# Designing a minibinder against Wag31

A phenylalanine on one of the target's helices lies in a hydrophobic patch bordered by acidic side chains, and this surface is the site for a 70-residue, three-helix minibinder. The target is the cell wall synthesis protein Wag31 from Mycobacteriales, or possibly one domain of it. Every complex here is a computed model, and every binding outcome is a prediction from those models rather than a measurement.

Target sequence: MGLSADDVRAVTFSKPPFGARGYREDDVDDFLDRVEATLRGADRLTAAEVREITFRRPRFGHRGYDEREVDAFLDLVEKTLTR

Starting binder: MSEEERRLVRELEEKIAALYAELREKLRSGRISDEEFERLFQEIIELQAEVEAIEGGSRRERRRARKAAQ

The predicted pose of the binder on its target:
């Protein structure tokens, strides 16, 4: 059905394939903390905000989180918040 | 990490990526049951736990701990 706060707390993401671009881990993790808080009733993130979020590139020397995996998870978040 | 461990992590990450792609496709088609969602997501979590065991702990939790210590 939808994600629980515990699902969001448990999730992580692969490193991107060699040569692919990733999302900065800090930015993704910070946003997911807001998602978790929203699902627990402590924040008011909306589906529109999830659709519009953008993440910076990883810092030099870091590969970041796989963009495709993060994007897939954010689709789940958006659907969860629309319900 | 040994070369063998790196190979295993790569294989697990490929499986995780494939599961996320399947989940996303089913979400976009609007054809995912509660049972199917739970099965796919639980499998992703289990594979992620295997990766974390090889790498020595959760990357997300370590990041949170470092931020709290700052």
């Amino acid at each position: 059905m939808g994600l629980s706060a515990d699902d969001v707390r448990a999730v992580t993401f692969s490193k991107p394939p060699f040569g692919a671009r990733g999302y900065r881990e800090d930015d993704v993790d910070d946003f997911l903390d807001r998602v978790e808080a929203t699902l627990r009733g402590a924040d008011r993130l909306t589906a529109a905000e999830v659709r519009e979020i953008t993440f910076r590139r990883p810092r030099f020397g870091h590969r970041g989180y796989d963009e495709r995996e993060v994007d897939a998870f954010l689709d789940l978040v958006e659907k969860t918040l629309t319900r | 990490m040994s070369e063998e461990e790196r190979r295993l992590v790569r294989e697990l990450e490929e499986k995780i990526a494939a599961l996320y792609a399947e989940l996303r496709e089913k979400l976009r088609s609007g054809r995912i049951s509660d049972e199917e969602f739970e099965r796919l997501f639980q499998e992703i979590i289990e594979l992620q736990a295997e990766v974390e065991a090889i790498e020595g702990g959760s990357r997300r939790e370590r990041r949170r701990a470092r931020k709290a210590a700052q």

That phenylalanine is target F73. Binder helix 1 lies along target residues E69 to K79, helix 2 meets the target's N-terminal stretch, and helix 3 turns basic side chains toward target E25, D26, D29, D30 and D33. Each trial mutates the incumbent, the best binder so far, and is compared with it.

Trial 1. In predicted binding, Y20Q with D34E is a large step backward from the incumbent. Binder Y20 rests against target F13, E69, A72 and F73, while binder D34 hydrogen-bonds to the backbone of target M1. The variant cannot be placed reliably. Glutamine probably covers the hydrophobic patch less well than a ring, although the longer acid at 34 may also contribute.

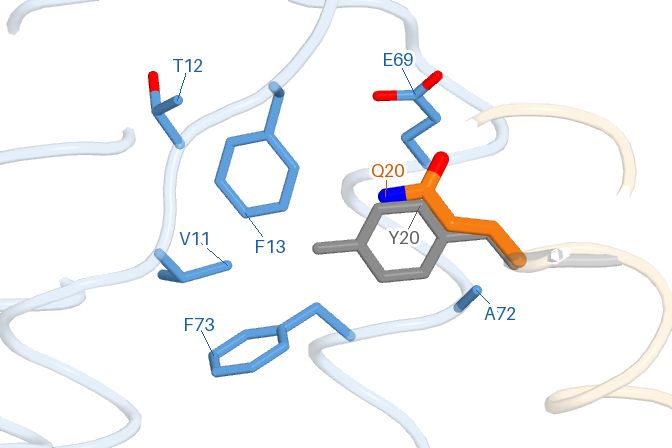
Y20Q laid onto the earlier pose near target F13, E69, A72 and F73, with the old side chain gray, the new one orange and target residues blue. In every panel, a dashed line is a polar contact in that particular model; the discussion ignores those that don't recur across predictions.

Trial 2. The predicted change in binding for L23K with R63A is a large decrease. Binder L23 touches target L76, and binder R63 forms salt bridges with target E25, D26 and D29. No dependable pose emerges for the variant. Putting a charge beside a leucine and removing one from an acidic patch could both be costly.

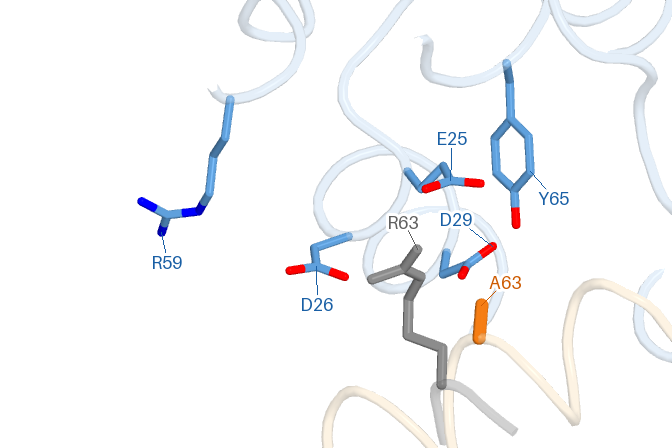
R63A beside target E25, D26 and D29.

Trial 3. Calculations indicate that R28T with Q48V disfavors complex formation. In the incumbent, R28 pairs with target D75, and Q48 lies against target T12 and hydrogen-bonds to its backbone. The variant's placement is uncertain, but threonine has no charge and a valine side chain cannot hydrogen-bond, so either loss may matter.

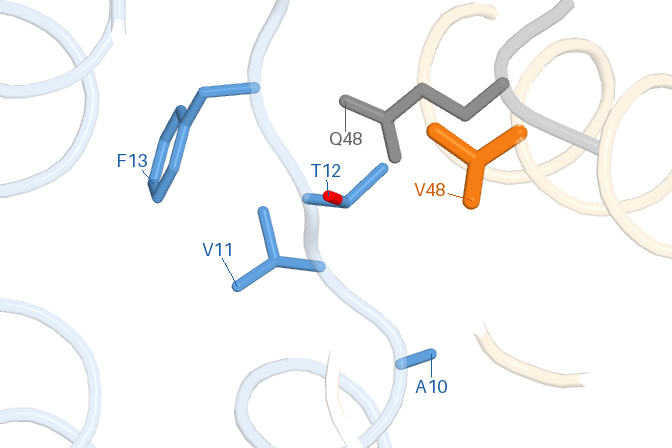
Q48V beside target A10, V11, T12 and F13.

Trial 4. Predicted affinity for the R24S, R63G variant goes down. Binder R24 lies across target D71, A72 and D75 and forms a salt bridge with D75, whereas serine only grazes A72 and D75. Glycine at 63 makes no lasting contact with the acidic patch and may also loosen helix 3. A new salt bridge from binder K67 to target D33 apparently does not compensate.

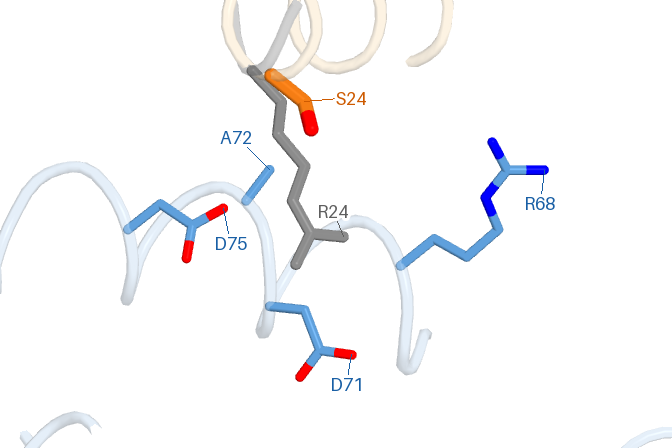
R24S near target R68, D71, A72 and D75.

Trial 5. With R24S and R63Y applied, binding is expected to be roughly maintained, and the starting design remains the incumbent. Binder S24 touches target A72, and binder R28 loses its salt bridge to target D75. Tyrosine at 63 trades arginine's salt bridges for packing against target D29, D30 and D33, with hydrogen bonds to D30 and D33. Only position 63 differs from trial 4, so tyrosine serves better than glycine here, probably because it still engages the acids.

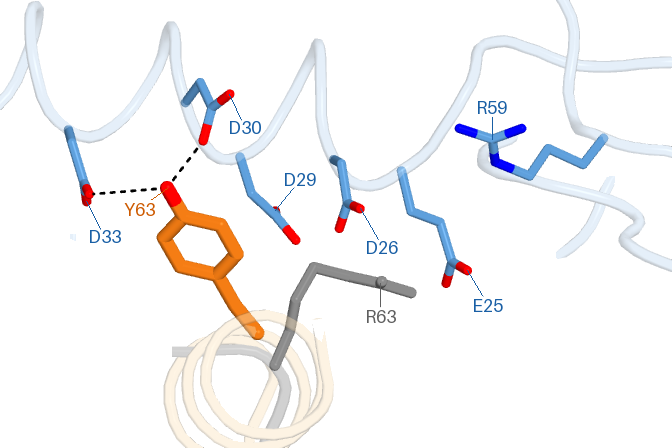
R63Y among target E25, D26, D29, D30 and D33.

Trial 6. The modeled interaction of the F41Y, Q48R, R60E, K67Y variant loses strength against the incumbent. Binder F41 sits against target L3, D7 and F73, and binder Q48 bonds to target T12. On helix 3, R60 and K67 pair with target D33 and D30, respectively. Reversing a charge beside these acids is a plausible cause, but with four mutations and no trustworthy pose, none can be singled out.

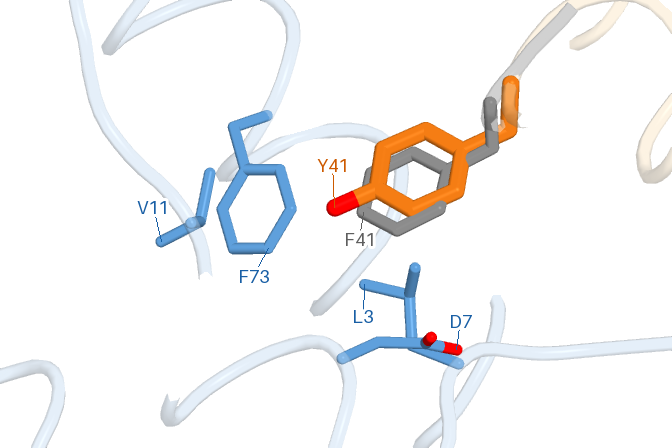
F41Y near target L3, D7, V11 and F73.

Trial 7. In predicted binding, Y20F with I45L is an improvement over the incumbent, and both mutations are carried forward. Binder F20 meets target F13, E69, A72 and F73 just as tyrosine does, and leucine at 45 keeps the contact with target A10. The unchanged contacts do not explain the gain. A ring without a hydroxyl may be easier to bury, or leucine may suit helix 2 better than isoleucine.

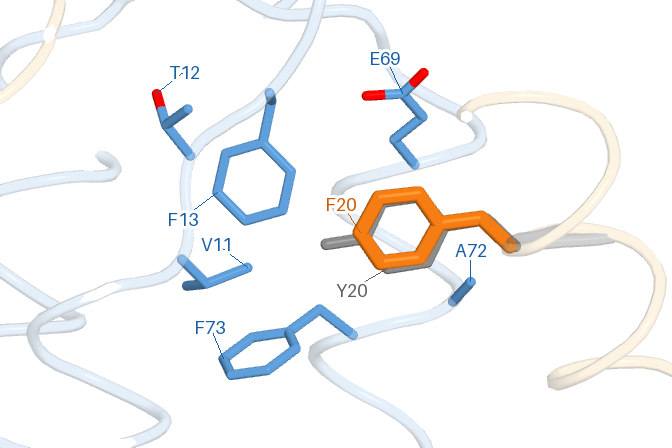
Y20F against target F13, E69, A72 and F73.

Trial 8. For F41Y with R59L, the computed change in binding is a decrease. Binder F41 contacts target L3, D7, V11 and F73. Tyrosine hydrogen-bonds to the D7 backbone but keeps only the packing against F73. Replacing binder R59 removes a hydrogen bond to the backbone of target F13. Elsewhere, binder A17 loses its bond to target E69 and binder L45 leaves target A10, suggesting that the helices seat less snugly.

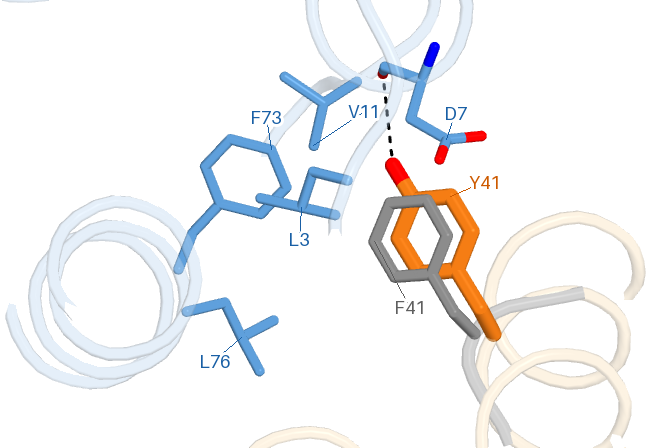
F41Y among target L3, D7, V11, F73 and L76.

Trial 9. Calculations indicate that F20A, R28H, F41W and Q48F together strongly disfavor complex formation. In the incumbent, F20 and F41 both touch target F73, while R28 and Q48 make polar contacts with target D75 and T12. The variant finds no convincing pose. Removing one ring and enlarging the other may spoil the hydrophobic fit just as those polar contacts are disturbed.

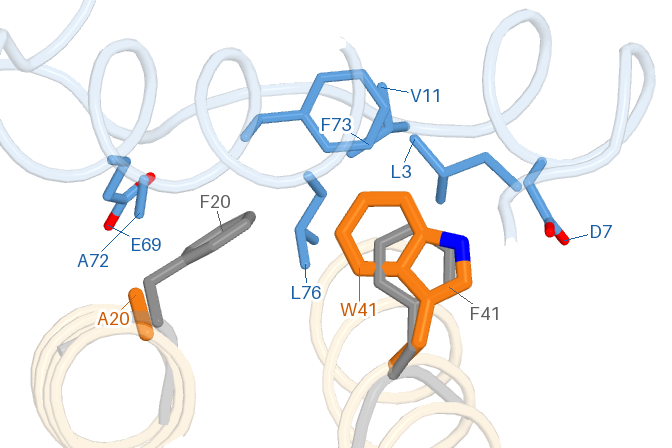
F41W and F20A laid onto the earlier pose, near target L3, V11, A72, F73 and L76.

Trial 10. Predicted affinity for the F20Y, D34Y variant falls. The restored tyrosine at 20 touches the same target residues as phenylalanine. Tyrosine at 34 stays against target M1 but lacks aspartate's hydrogen bond to its backbone. That lost bond, the returning hydroxyl at 20, or both could account for the decline.

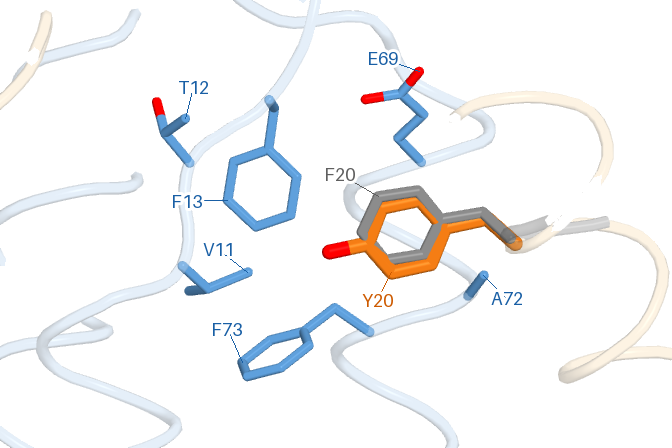
F20Y against target F13, E69, A72 and F73.

Trial 11. With L27F, F37Y, Q48H and R60Y applied, binding is expected to be sharply reduced. Binder L27 and F37 both contact target L76, and binder Q48 bonds to target T12. Binder R60 hydrogen-bonds to the backbone of target V8 and V11 while pairing with target D29 and D33. Tyrosine is unlikely to reproduce that network, but the variant's pose is unresolved and the other mutations may share the blame.

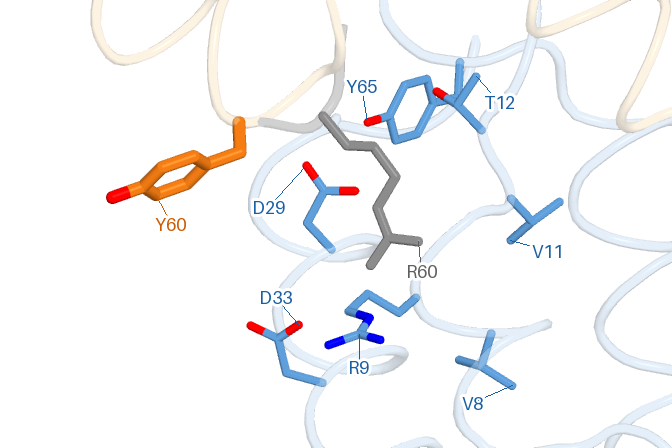
R60Y laid onto the earlier pose, near target V8, V11, D29 and D33.

Trial 12. The modeled interaction of the F20T, D34Y variant loses a great deal of strength against the incumbent. The mutations remove the ring that meets target F13 and F73 and the aspartate that bonds to target M1, and no reliable pose results. Trial 10 also carries D34Y and suffers less, so the extra loss points to position 20. Threonine is probably too small and polar to stand in for an aromatic ring.

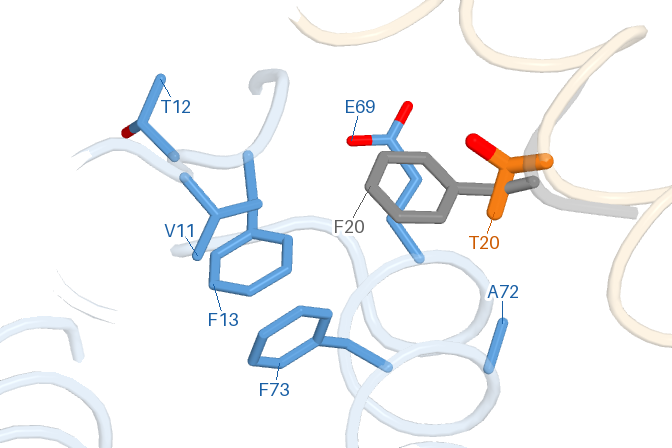
F20T laid onto the earlier pose, near target F13, E69, A72 and F73.

Trial 13. In predicted binding, E4A with R24S is a step backward. Binder position 4 makes no persistent target contact before or after. Serine at 24 gives up arginine's packing and its salt bridge to target D75, and merely brushes target A72. This seems the likelier cause, although an indirect effect of E4A is not excluded.

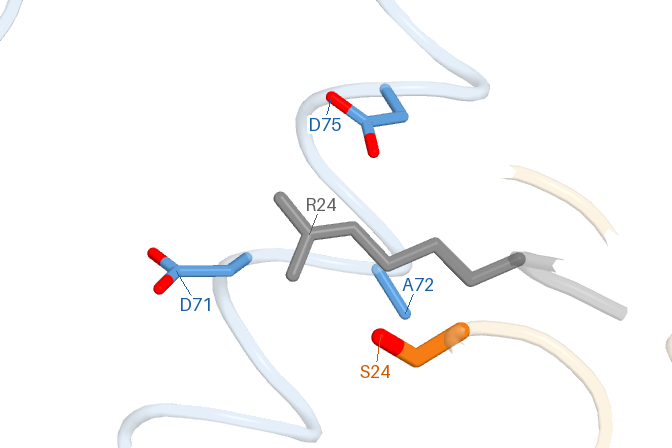
R24S beside target D71, A72 and D75.

Trial 14. The predicted change in binding for F20Q with R60M is a steep decrease. Glutamine removes the ring from the patch around target F73. Methionine keeps much of arginine's length but lacks the charged group that binds target D29, D33 and the backbone of V8 and V11. The variant has no well-defined placement, perhaps because helices 1 and 3 each lose an anchor.

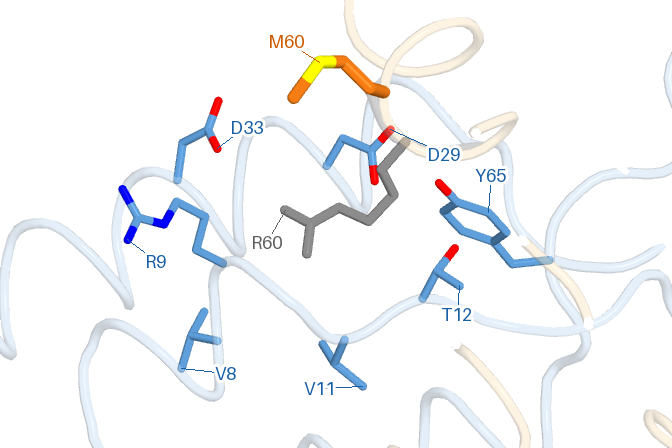
R60M laid onto the earlier pose, near target V8, V11, D29 and D33.

Trial 15. Calculations indicate that A21L, R24S, S29A and L40M together favor complex formation, and all four enter the incumbent. Leucine at 21 lightly touches target R68 and A72, where alanine has no stable contact. Serine at 24 again forfeits the salt bridge, but here it rests on target A72 and hydrogen-bonds to target D75. Binder positions 29 and 40 remain off the interface. Since R24S also appears in losing and neutral variants, its value probably depends on the accompanying mutations.

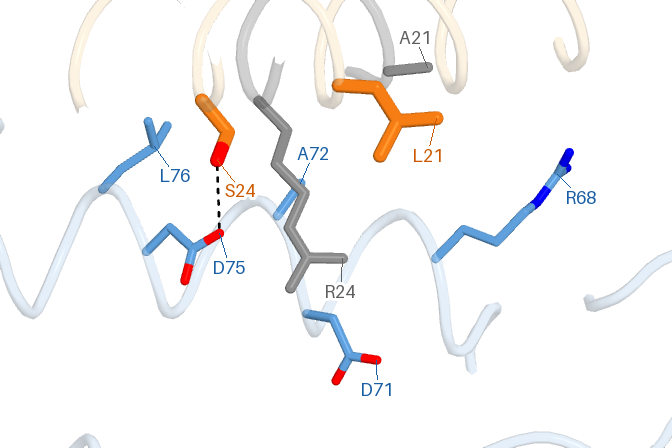
R24S and A21L along target R68, D71, A72 and D75.

Trial 16. Predicted affinity for the L21F, F41W variant goes down. Phenylalanine at 21 skims target A72 and loses the light contact with target R68. Tryptophan at 41 retains target L3, D7, V11, F73 and L76 and adds a hydrogen bond to D7. However, binder L45 parts from target A10, and binder R63 shifts its packing from target D29 to E25. The bulkier rings may displace their neighbors enough to outweigh the added bond.

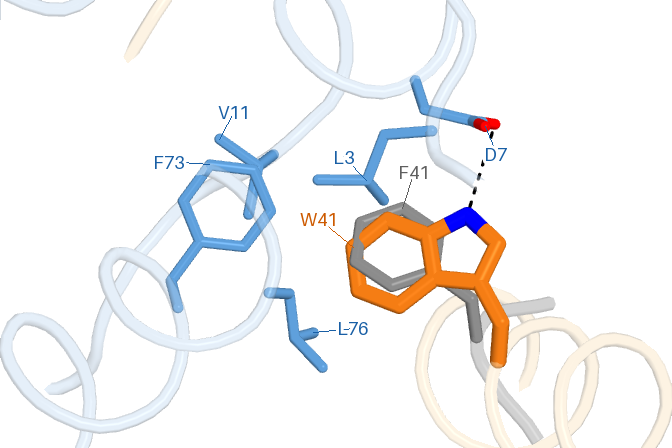
F41W among target L3, D7, V11, F73 and L76.

Trial 17. With I32V and E52A applied, binding is expected to be greatly enhanced, and the variant becomes the incumbent. Binder position 32, in a loop, has no sustained target contact in either form, and alanine at 52 drops a faint contact with target T12. Elsewhere, binder S58 now meets target T12, binder R59 meets target K15, and binder R63 moves its packing from target D29 to E25. Trimming the glutamate may let the start of helix 3 settle closer, but contacts at the mutated positions do not explain so large a gain.

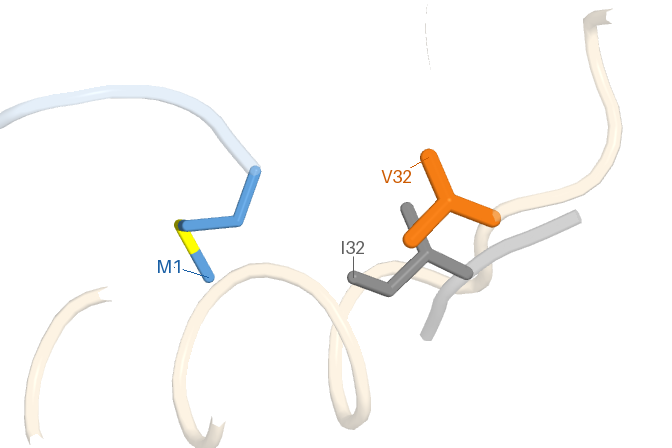
I32V shown with target M1.

Trial 18. The modeled interaction of the D34M, F41Y, Q48G, R63H variant is far weaker than the incumbent's. The mutations remove side chains that bond to the backbone of target M1 and T12, add a hydroxyl near target F73, and take away the arginine paired with target D26 and D29. With no credible pose, their contributions cannot be separated, and the incumbent stays.

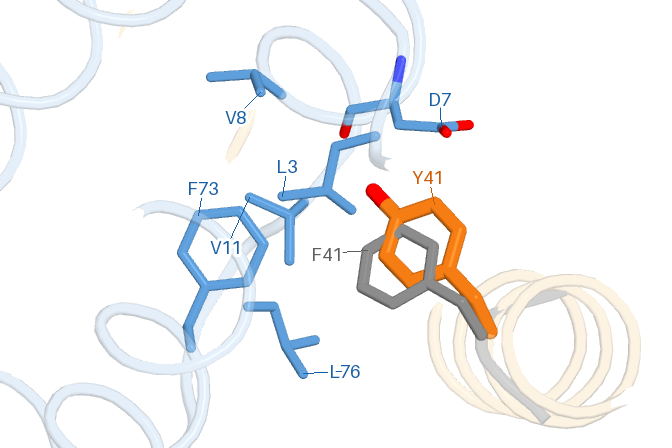
F41Y laid onto the earlier pose, near target L3, D7, V11, F73 and L76.

The best design overall comes from trial 17 and carries Y20F, A21L, R24S, S29A, I32V, L40M, I45L and E52A. It is predicted to bind far better than the starting design, and its interface is modeled with confidence.

Final binder: MSEEERRLVRELEEKIAALFLELSEKLRAGRVSDEEFERMFQEILELQAEVAAIEGGSRRERRRARKAAQ

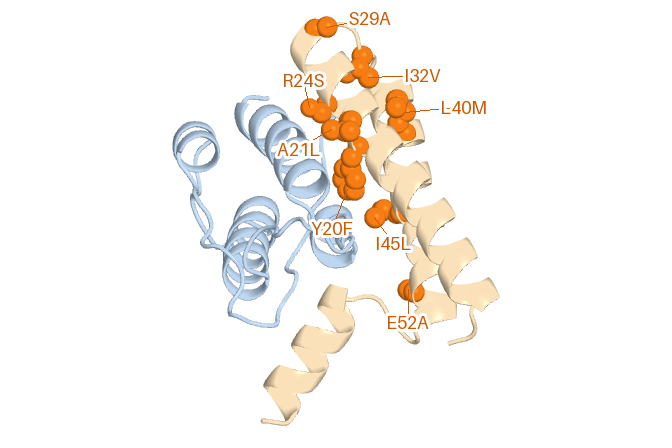
The whole final complex, with the target pale blue, the binder pale orange and side chains that differ from the start as orange spheres.

For this target, the predictions favor phenylalanines at binder positions 20 and 41, both against target F73. Hydrophobic side chains surround them, with binder L23, L27 and F37 on target L76 and binder L45 on target A10 and V11. Every variant with a nonaromatic residue at 20, or with tyrosine or tryptophan at 41, is predicted to bind less well, though each carries other mutations too.

Around this core, the models favor polar side chains that reach the target backbone, with binder D34 bonding to target M1, Q48 to target T12 and R59 to target F13. Facing the acidic patch, they favor arginine at binder position 60 and a side chain that engages the acids at 63, where arginine is retained and tyrosine appears tolerable. Near target D75, they keep binder R28 and accept serine at 24 in some combinations. They argue against putting charge into the hydrophobic patch, stripping these polar contacts, or turning an acid toward the target's acids. They also favor some combinations of modest mutations just outside the interface, such as valine at 32 with alanine at 52.